Target, a bacteriohemerythrin from Dechloromonas: MTEQVVVPLTGIEEIDQQHTQLVKCLDDLQDYIGSSYGFAAGFTALNTLMDYTRFHFAFEEQLLGQWNYPHLDNHIAEHKAIADDVAALWDGIEAGQEIDEKMVQTIRGWILDHIKAEDLQYANFLADSALP

Starting antibody Fv: VH: DVQLQESGPSLVKPSQTLSLTCSVTGDSIDDEFWSWIRKFPGNRLEYMGYVFTAWFPYYNPSLKSRISITRDTSKNQYYLDLNSVTTEDTATYYCANEARDYWGQGTLVTVSA VL: DIVLTQSPATLSVTPGNSVSLSCRASQSKGIILHWYQQKSHESPRLLIKAASTRASGIPSRFSGSGSGTDFTLSINSVETEDFGMYFCQQQSTTPRTFGGGTKLEIK

This is the structural model for those sequences.
């Protein structure tokens, strides 16, 4: 387990716990791909990941609103872009596309890159507001 | 126009479970911090926890496993259950989304034999 | 847990005078601080969010300042309706915590 190597910490406890859970959802999805548990287990894991991602994004938007985060609108727009990309993948799955390792890596990239780029941005905002 | 209203018993015996309901009108309780906050005699405030989704409530560690905060979106209500109460749990209980300045009127709950 | 220490515990003031209420956090890292007022027999009321932003409908005589560990609520020309309890709250670290309060009372 190398969570700190995979996902950097924001220093915000609730967010870091949610990021840990997101990585777990991604890992669970990867474990079910190609497994003997079949398509239904993979589909359930993806749906769980999508539900958790939606709730995590809503949580961040509410928290950042309470902080008066000046870049909140941009952060919401980044969340919407990821949600739209995931929805397009989901439409393909409903049309018969398989959930494969490449799809999982694509989703993993979108989520982890967002965390590293955008979530650390608001963590840096919080750290800067603490300086004298 | 958002309104929150606490309801439940005003008197609970030691060792019982305190159960309160917060009814919300004027807004949906989806995807916001819906909190329980209590004020002890002597004006000390304690943040008890929140529900944001049914999957991820947050509870103050001081309350350990005694507390449960749940919601029912079809009724637009959320709930507090506090198990194994003692007289030290006597307080005015508020349901709140305090960051939006939404507060119930507060309900005094006395724990007494 | 982040401990918020409010001082003074009680502040006696003649209406018309100005006062400052202090809130000090036990850690300097990442404090997002709000101020609430609670009058007798009322629910709390949000005054200042994120250290310095007045909430909707709050009179301009209320202002907030500070960063790091030291935060101040200032009330210019205190009015009779301002007497009551004042609490700071931090929302950046779990559990969310309140200060012990400052009671503003008539001198």
């Amino acid at each position: 387990m190398t969570e700190q190597v995979v996902v950097p910490l924001t220093g915000i406890e609730e967010i870091d716990q949610q990021h840990t859970q997101l990585v777990k959802c991604l890992d669970d999805l990867q474990d079910y791909i190609g497994s003997s548990y079949g398509f239904a287990a993979g589909f359930t894991a993806l749906n769980t990941l999508m539900d958790y991602t939606r709730f995590h994004f809503a949580f961040e938007e509410q928290l950042l609103g309470q902080w008066n985060y000046p870049h909140l609108d941009n952060h919401i727009a980044e969340h919407k872009a990821i949600a739209d990309d995931v929805a397009a993948l989901w439409d393909g799955i409903e049309a018969g596309q398989e959930i494969d390792e490449k799809m999982v890596q694509t989703i993993r990239g979108w989520i982890l890159d967002h965390i590293k780029a955008e979530d650390l941005q608001y963590a840096n905002f919080l750290a800067d507001s603490a300086l004298p | 126009d958002v309104q929150l209203q606490e309801s439940g018993p005003s008197l609970v015996k030691p060792s019982q479970t305190l159960s309160l309901t917060c009814s919300v009108t004027g807004d949906s309780i989806d995807d916001e911090f819906w909190s329980w906050i209590r004020k002890f005699p002597g004006n000390r405030l304690e943040y008890m926890g929140y529900v944001f989704t049914a999957w991820f409530p947050y509870y103050n560690p001081s309350l350990k496993s005694r507390i449960s905060i749940t919601r029912d979106t079809s009724k637009n209500q959320y709930y507090l259950d506090l198990n194994s109460v003692t007289t030290e749990d006597t307080a005015t209980y508020y349901c709140a989304n305090e960051a939006r300045d939404y507060w119930g009127q507060g309900t005094l709950v006395t724990v007494s034999a | 847990d982040i401990v918020l220490t409010q001082s003074p515990a009680t502040l006696s003031v003649t209406p018309g005078n100005s006062v400052s209420l202090s809130c000090r956090a036990s850690q300097s890292k990442g404090i997002i601080l709000h101020w609430y007022q609670q009058k007798s027999h009322e629910s709390p009321r949000l005054l200042i969010k994120a250290a310095s932003t007045r909430a909707s409908g709050i009179p301009s005589r209320f202002s907030g300042s500070g960063s790091g560990t030291d935060f101040t609520l200032s009330i210019n020309s205190v009015e009779t309706e301002d007497f009551g309890m004042y609490f700071c709250q931090q929302q950046s670290t779990t559990p969310r915590t309140f200060g012990g309060g400052t009671k503003l009372e008539i001198k």

The site was a mostly helical surface. The VH loops lay against target Phe55, Ala58, Phe59 and Gln62, VL reached target Trp67, Asn68 and Leu126, and both chains met target Glu14. Below, antibody residues carry VH or VL and are numbered sequentially along each chain; all others belong to the target. Every structure and effect came from comparing computed models, and none was measured. Each variant was built on the best design so far, the reference, and judged against it.

The first variant combined VH Glu32→His, VH Phe33→Val and VH Arg100→Asn. VH Phe33 had rested on Phe59 and Gln62, VH Glu32 grazed Gln62, and VH Arg100 had no steady partner. The modelled interface deteriorated, with no reliable placement of the antibody. Valine may have been too short to cover Phe59, though any of the three could have been responsible.

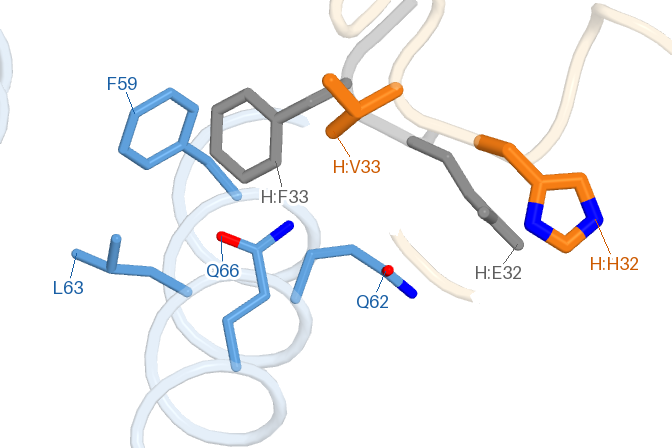
VH Phe33→Val and Glu32→His overlaid on the reference pose near Phe59 and Gln62, with old side chains gray, new ones orange and target residues blue. Only one of the repeated predictions is pictured each time, with dashes for its possible hydrogen bonds; a bond that most other predictions lack is treated as absent in the text.

VH Tyr50→Phe, VH Phe56→Trp and VH Arg100→Met came next. VH Tyr50 had hydrogen-bonded to Glu14 and leaned on Phe59, while VH Phe56 lay against Tyr52. This set also weakened the modelled interface and left the pose uncertain. Phenylalanine lacks the hydroxyl that bonded to Glu14, one plausible cost.

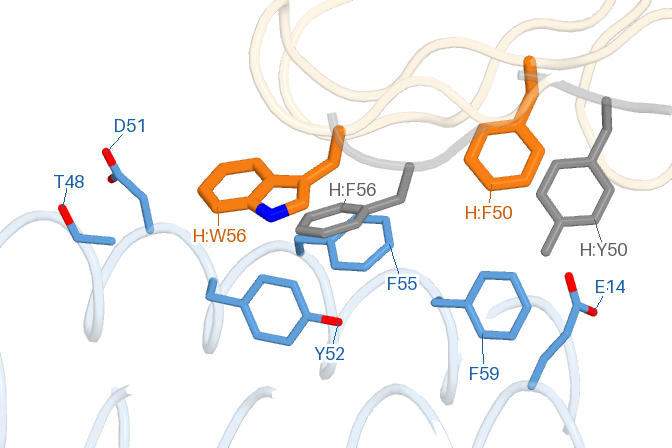
VH Phe56→Trp and Tyr50→Phe, with Glu14, Tyr52 and Phe59.

VH Ala99→Asn alone altered a CDR-H3 residue nestled against Gln66. The modelled interface worsened, and no dependable pose emerged. A larger, polar side chain probably fitted poorly there.

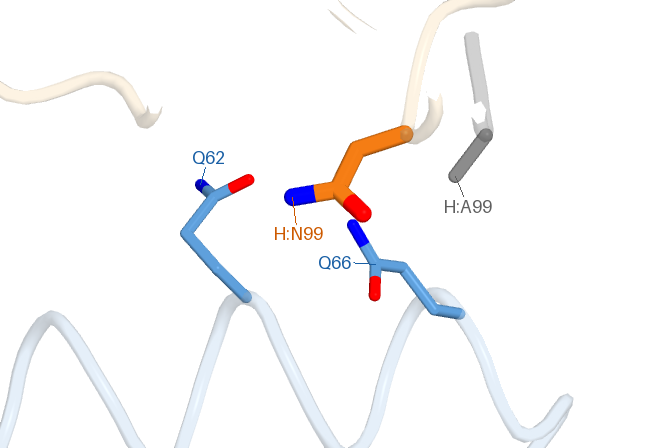
VH Ala99→Asn on the reference pose, beside Gln62 and Gln66.

VL Gly30→Glu added a charged side chain where CDR-L1 brushed Leu126 and Ala130. The result was a poorer modelled interface with an unsettled pose. Glutamate may have suited these nonpolar neighbours badly, or the loop may have needed glycine's flexibility.

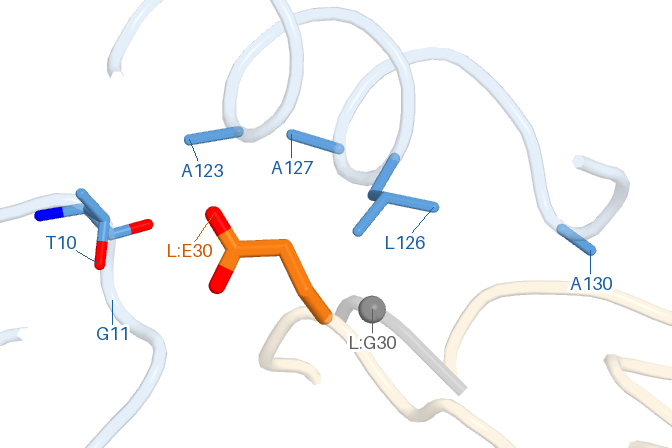
VL Gly30→Glu near Leu126 and Ala130.

VL Ser92→Thr enlarged a CDR-L3 residue that skimmed Ile12 and Leu126. The modelled interface held level, so the reference stayed. The threonine just reached Ile12 and Glu13, and added contacts elsewhere, including VL Lys49 against Gln66, brought no net benefit.

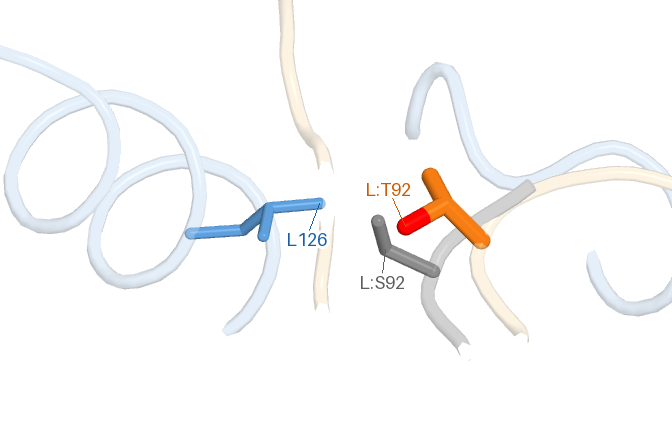
VL Ser92→Thr beside Leu126.

Another variant joined VH Tyr50→Phe, VL Lys29→Glu and VL Thr53→Val. VH Tyr50 and VL Thr53 had hydrogen-bonded to Glu14 and Asn68 respectively, and VL Lys29 grazed Ala130. The modelled interface deteriorated and the pose became doubtful. Removing both bonding hydroxyls was a likely cause, although the charge reversal could have contributed.

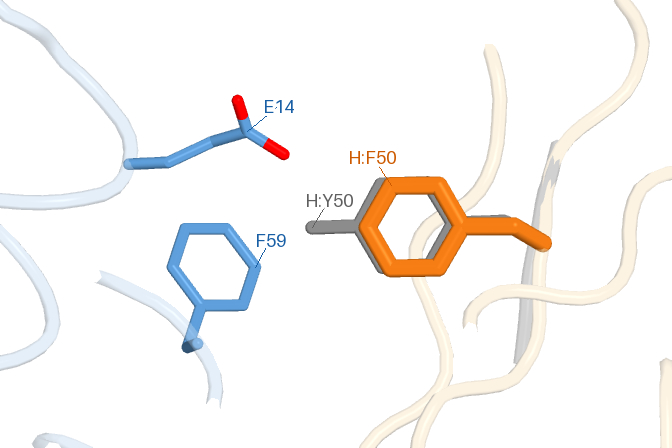
VH Tyr50→Phe on the reference pose, with Glu14 and Phe59.

VH Arg100→Ser was paired with VL Ser92→Tyr; only the latter position had touched the target, lightly, at Ile12 and Leu126. Again the modelled interface declined, without a trustworthy pose. A space that accepted threonine may have been too small for tyrosine.

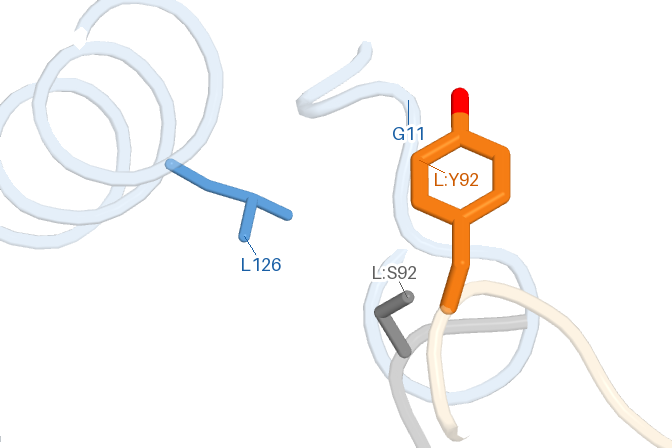
VL Ser92→Tyr on the reference pose, near Gly11 and Leu126.

VH Glu98→Phe replaced a CDR-H3 acid that had no steady target contact. The modelled interface improved, and this became the reference. The phenylalanine only brushed Gln66, but VH Tyr50 gained packing on Phe55 and VH Phe52 on Arg54, while VH Ala99 left Gln66. The benefit therefore seemed indirect, perhaps because shedding an unpaired charge let the loops settle differently.

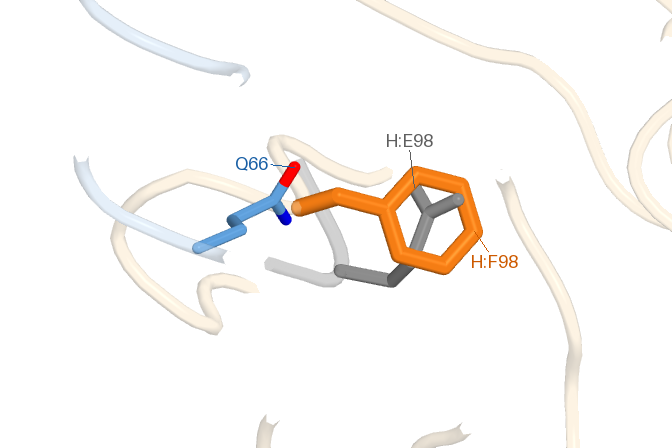
VH Glu98→Phe beside Gln66, with the earlier antibody overlaid on the new pose.

VH Phe56→Asn and VL Ser92→Val followed. In this reference VH Phe56 lay on Asp51, Tyr52 and Phe55, and VL Ser92 had no steady contact. The pair improved the modelled interface and was carried forward. The asparagine rested on Phe55 alone, and the valine grazed Ile12. A small nonpolar group may have suited Ile12, but these sparse contacts did not explain the gain.

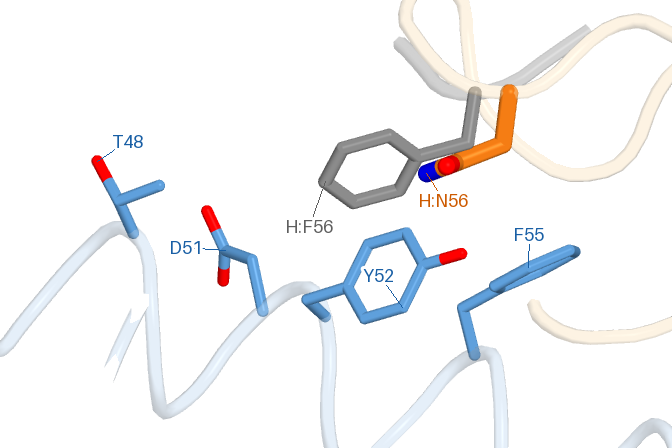
VH Phe56→Asn among Asp51, Tyr52 and Phe55.

VH Glu32→Arg, VH Phe52→Tyr, VH Ala99→Ser and VL Ile32→Val were made together. VH Phe52 had covered Phe55 and Ala58, VL Ile32 sat on Trp67 and Leu126, and the other two touched Gln62. The modelled interface deteriorated sharply, leaving no credible pose. Added hydroxyls and a shortened side chain could each have disturbed close packing.

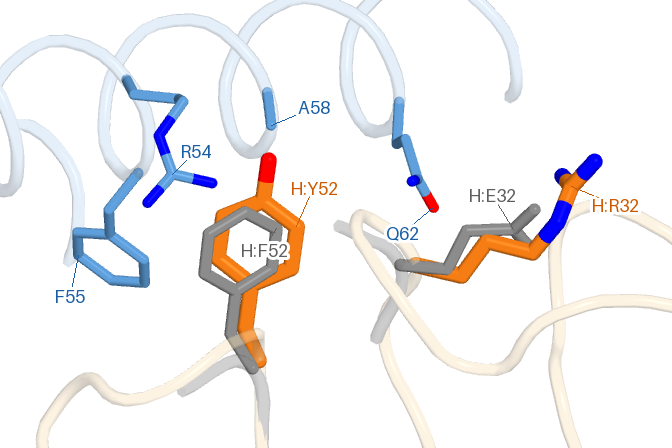
VH Phe52→Tyr and Glu32→Arg on the reference pose, near Phe55, Ala58 and Gln62.

VH Phe52→Tyr, at the residue covering Phe55 and Ala58, was also combined with VL Ser28→Glu and VL Val92→Tyr. VL Ser28 had been free and VL Val92 grazed Ile12. A large deterioration of the modelled interface followed, and the pose was unresolved. Both tyrosines had appeared in earlier setbacks, so either might have crowded its site.

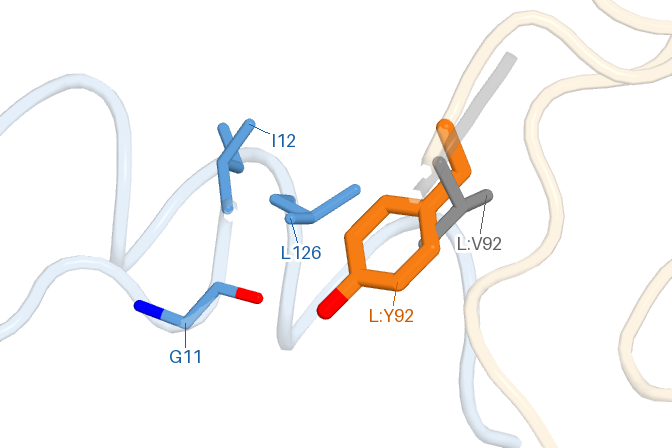
VL Val92→Tyr on the reference pose, near Ile12 and Leu126.

The next variant carried VH Glu32→Lys, VH Phe98→Gln and VH Arg100→Tyr. VH Glu32 had brushed Gln62, the VH Phe98 backbone now bonded to Gln66, and VH Arg100 was unengaged. The modelled interface became much worse. The glutamine kept the backbone bond, the lysine and tyrosine found no partner, and VL Gln91 lost Leu63. This hinted that the ring at VH 98 mattered beyond that bond.

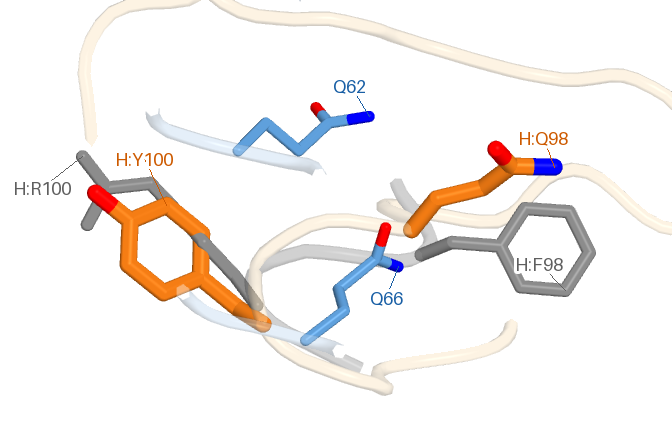
VH Phe98→Gln and Arg100→Tyr, with Gln62 and Gln66.

VH Phe52→Ser, VH Phe98→Leu, VL Ile32→Val and VL Thr53→Ile altered residues that met, in order, Phe55 and Ala58, Gln66, Trp67 and Leu126, and Asn68. The modelled interface suffered badly, and the antibody could not be placed with confidence. Losing two rings, a methyl group and the hydroxyl bonded to Asn68 probably removed too much at once.

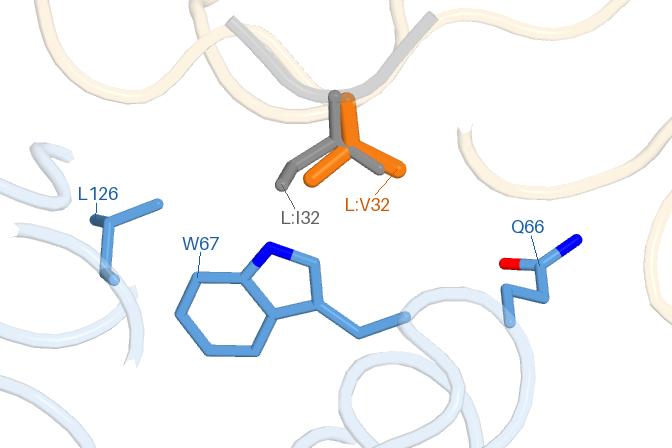
VL Ile32→Val on the reference pose, beside Trp67 and Leu126.

VH Phe33→Leu alone replaced a ring that spanned Phe55, Ala58, Phe59 and Gln62. The modelled interface was essentially unchanged, and the reference stood. Leucine kept only Phe59, and VL Gln91 lost Leu63 and its bond to Gln66. New contacts apparently compensated, including VH Thr53 on Phe55 and a VH Asp31 backbone bond to Gln62.

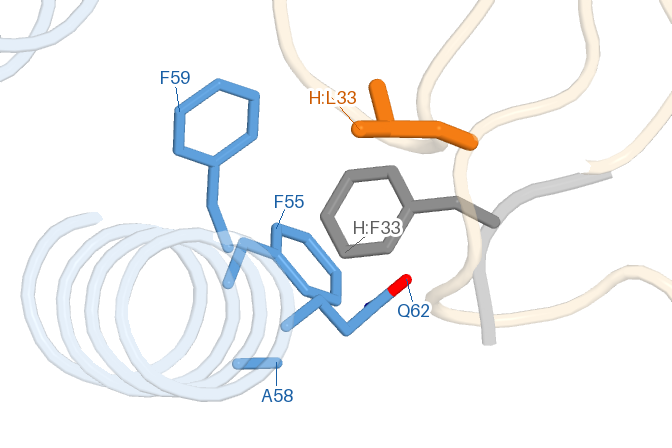
VH Phe33→Leu alone, with Phe55, Ala58, Phe59 and Gln62.

VH Phe33→Leu was tried again with VH Trp55→Arg, VH Arg100→Phe and VL Ala55→Leu, three positions without steady contacts in the reference. Together they improved the modelled interface, and all were kept. VH Leu33 lay on Ala58 and Phe59, VH Arg55 formed a salt bridge with Asp51, and the other two stayed unengaged. VH Asp30 also paired with Arg54, and VH Phe98 settled onto Phe59 and Gln62. Since VH Leu33 alone had been neutral, its companions probably mattered, perhaps through better charge pairing.

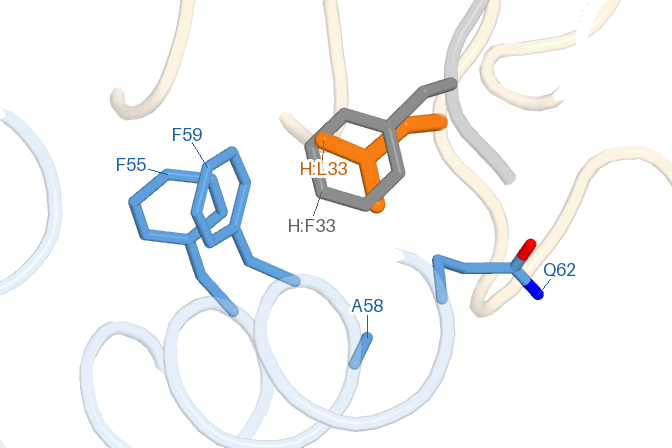
VH Phe33→Leu in the combined variant, with Phe55, Ala58, Phe59 and Gln62.

VH Asp31→Tyr and VL Ala50→Arg changed an acid by then salt-bridged to Arg54 and a small residue skimming Gln66, Trp67 and Asn68. The modelled interface deteriorated steeply. The tyrosine merely grazed Ala58. The arginine lay on Trp67 and Phe125, but the bonds from VH Tyr50 to Glu14 and VL Thr53 to Asn68 vanished. New packing apparently could not repay the lost polar contacts.

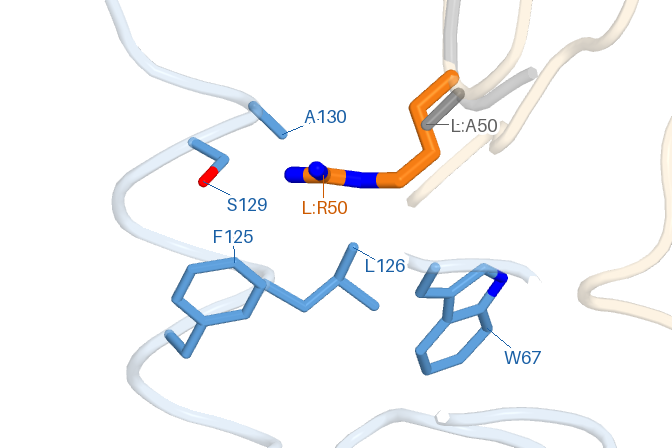
VL Ala50→Arg near Trp67 and Phe125, with the earlier antibody overlaid on the new pose.

VL Gln91→Val, VL Thr93→Ser and VL Arg96→Tyr remodelled CDR-L3. VL Gln91 had hydrogen-bonded to Gln66, VL Arg96 made a salt bridge with Glu14, and VL Thr93 was free. The modelled interface improved, giving a new reference. The valine formed a backbone bond to Trp67, the tyrosine brushed Phe59 and Leu63, and the serine stayed free. VH Phe98 added packing on Leu63 and a backbone bond to Gln66. Less polar neighbours may have let that ring seat more fully, outweighing the lost salt bridge.

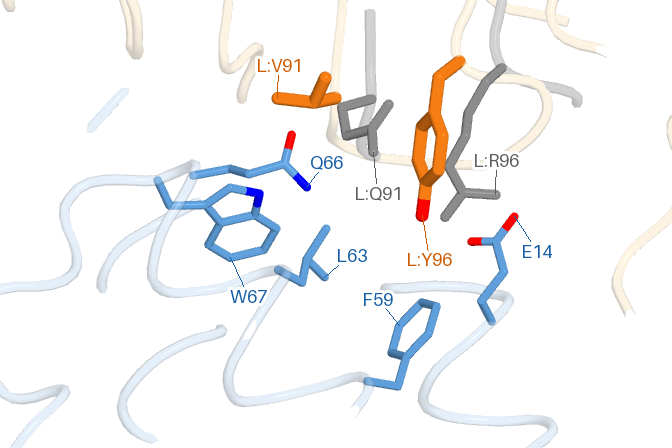
VL Gln91→Val and Arg96→Tyr, with Glu14, Phe59, Leu63, Gln66 and Trp67.

This variant was the best overall, with a confidently modelled interface far better than the starting one: VH: DVQLQESGPSLVKPSQTLSLTCSVTGDSIDDELWSWIRKFPGNRLEYMGYVFTARNPYYNPSLKSRISITRDTSKNQYYLDLNSVTTEDTATYYCANFAFDYWGQGTLVTVSA VL: DIVLTQSPATLSVTPGNSVSLSCRASQSKGIILHWYQQKSHESPRLLIKAASTRLSGIPSRFSGSGSGTDFTLSINSVETEDFGMYFCQQVVSTPYTFGGGTKLEIK

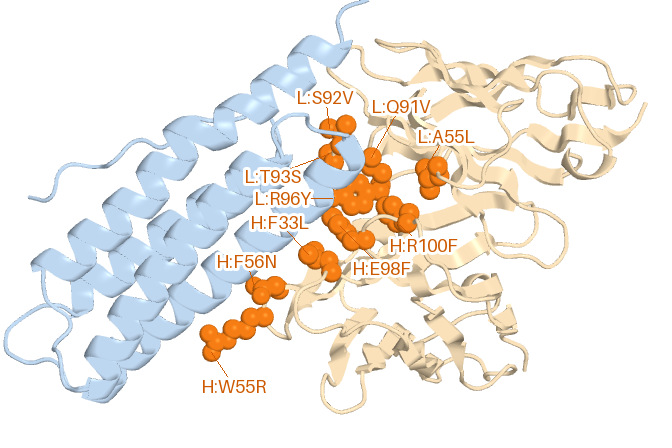
The final complex, with the target pale blue, the antibody pale orange and mutated side chains as orange spheres.

The predictions favored nonpolar cover over Phe55, Ala58, Phe59 and Leu63, supplied by VH Tyr50, VH Phe52, leucine or phenylalanine at VH 33, and VH Phe98, the only mutation that helped when made alone. On the other side, they favored aliphatic VL Ile32 and VL Val92 against the Trp67 and Leu126 patch, with small VL Ala50 nearby. Around these patches they favored matched polar partners: VH Asp31 for Arg54, VL Thr53 for Asn68, VL Thr94 for Glu14 and VL His34 for Gln66. VH Arg71 remained close to Arg54, a possible source of repulsion.

The models disfavored asparagine at VH 99 and glutamate at VL 30. With less certainty, because these came only in combinations, they also argued against tyrosine at VL 92, arginine at VL 50, shortening VL Ile32, replacing VH Asp31 or VH Phe52, and removing the hydroxyls of VH Tyr50 or VL Thr53.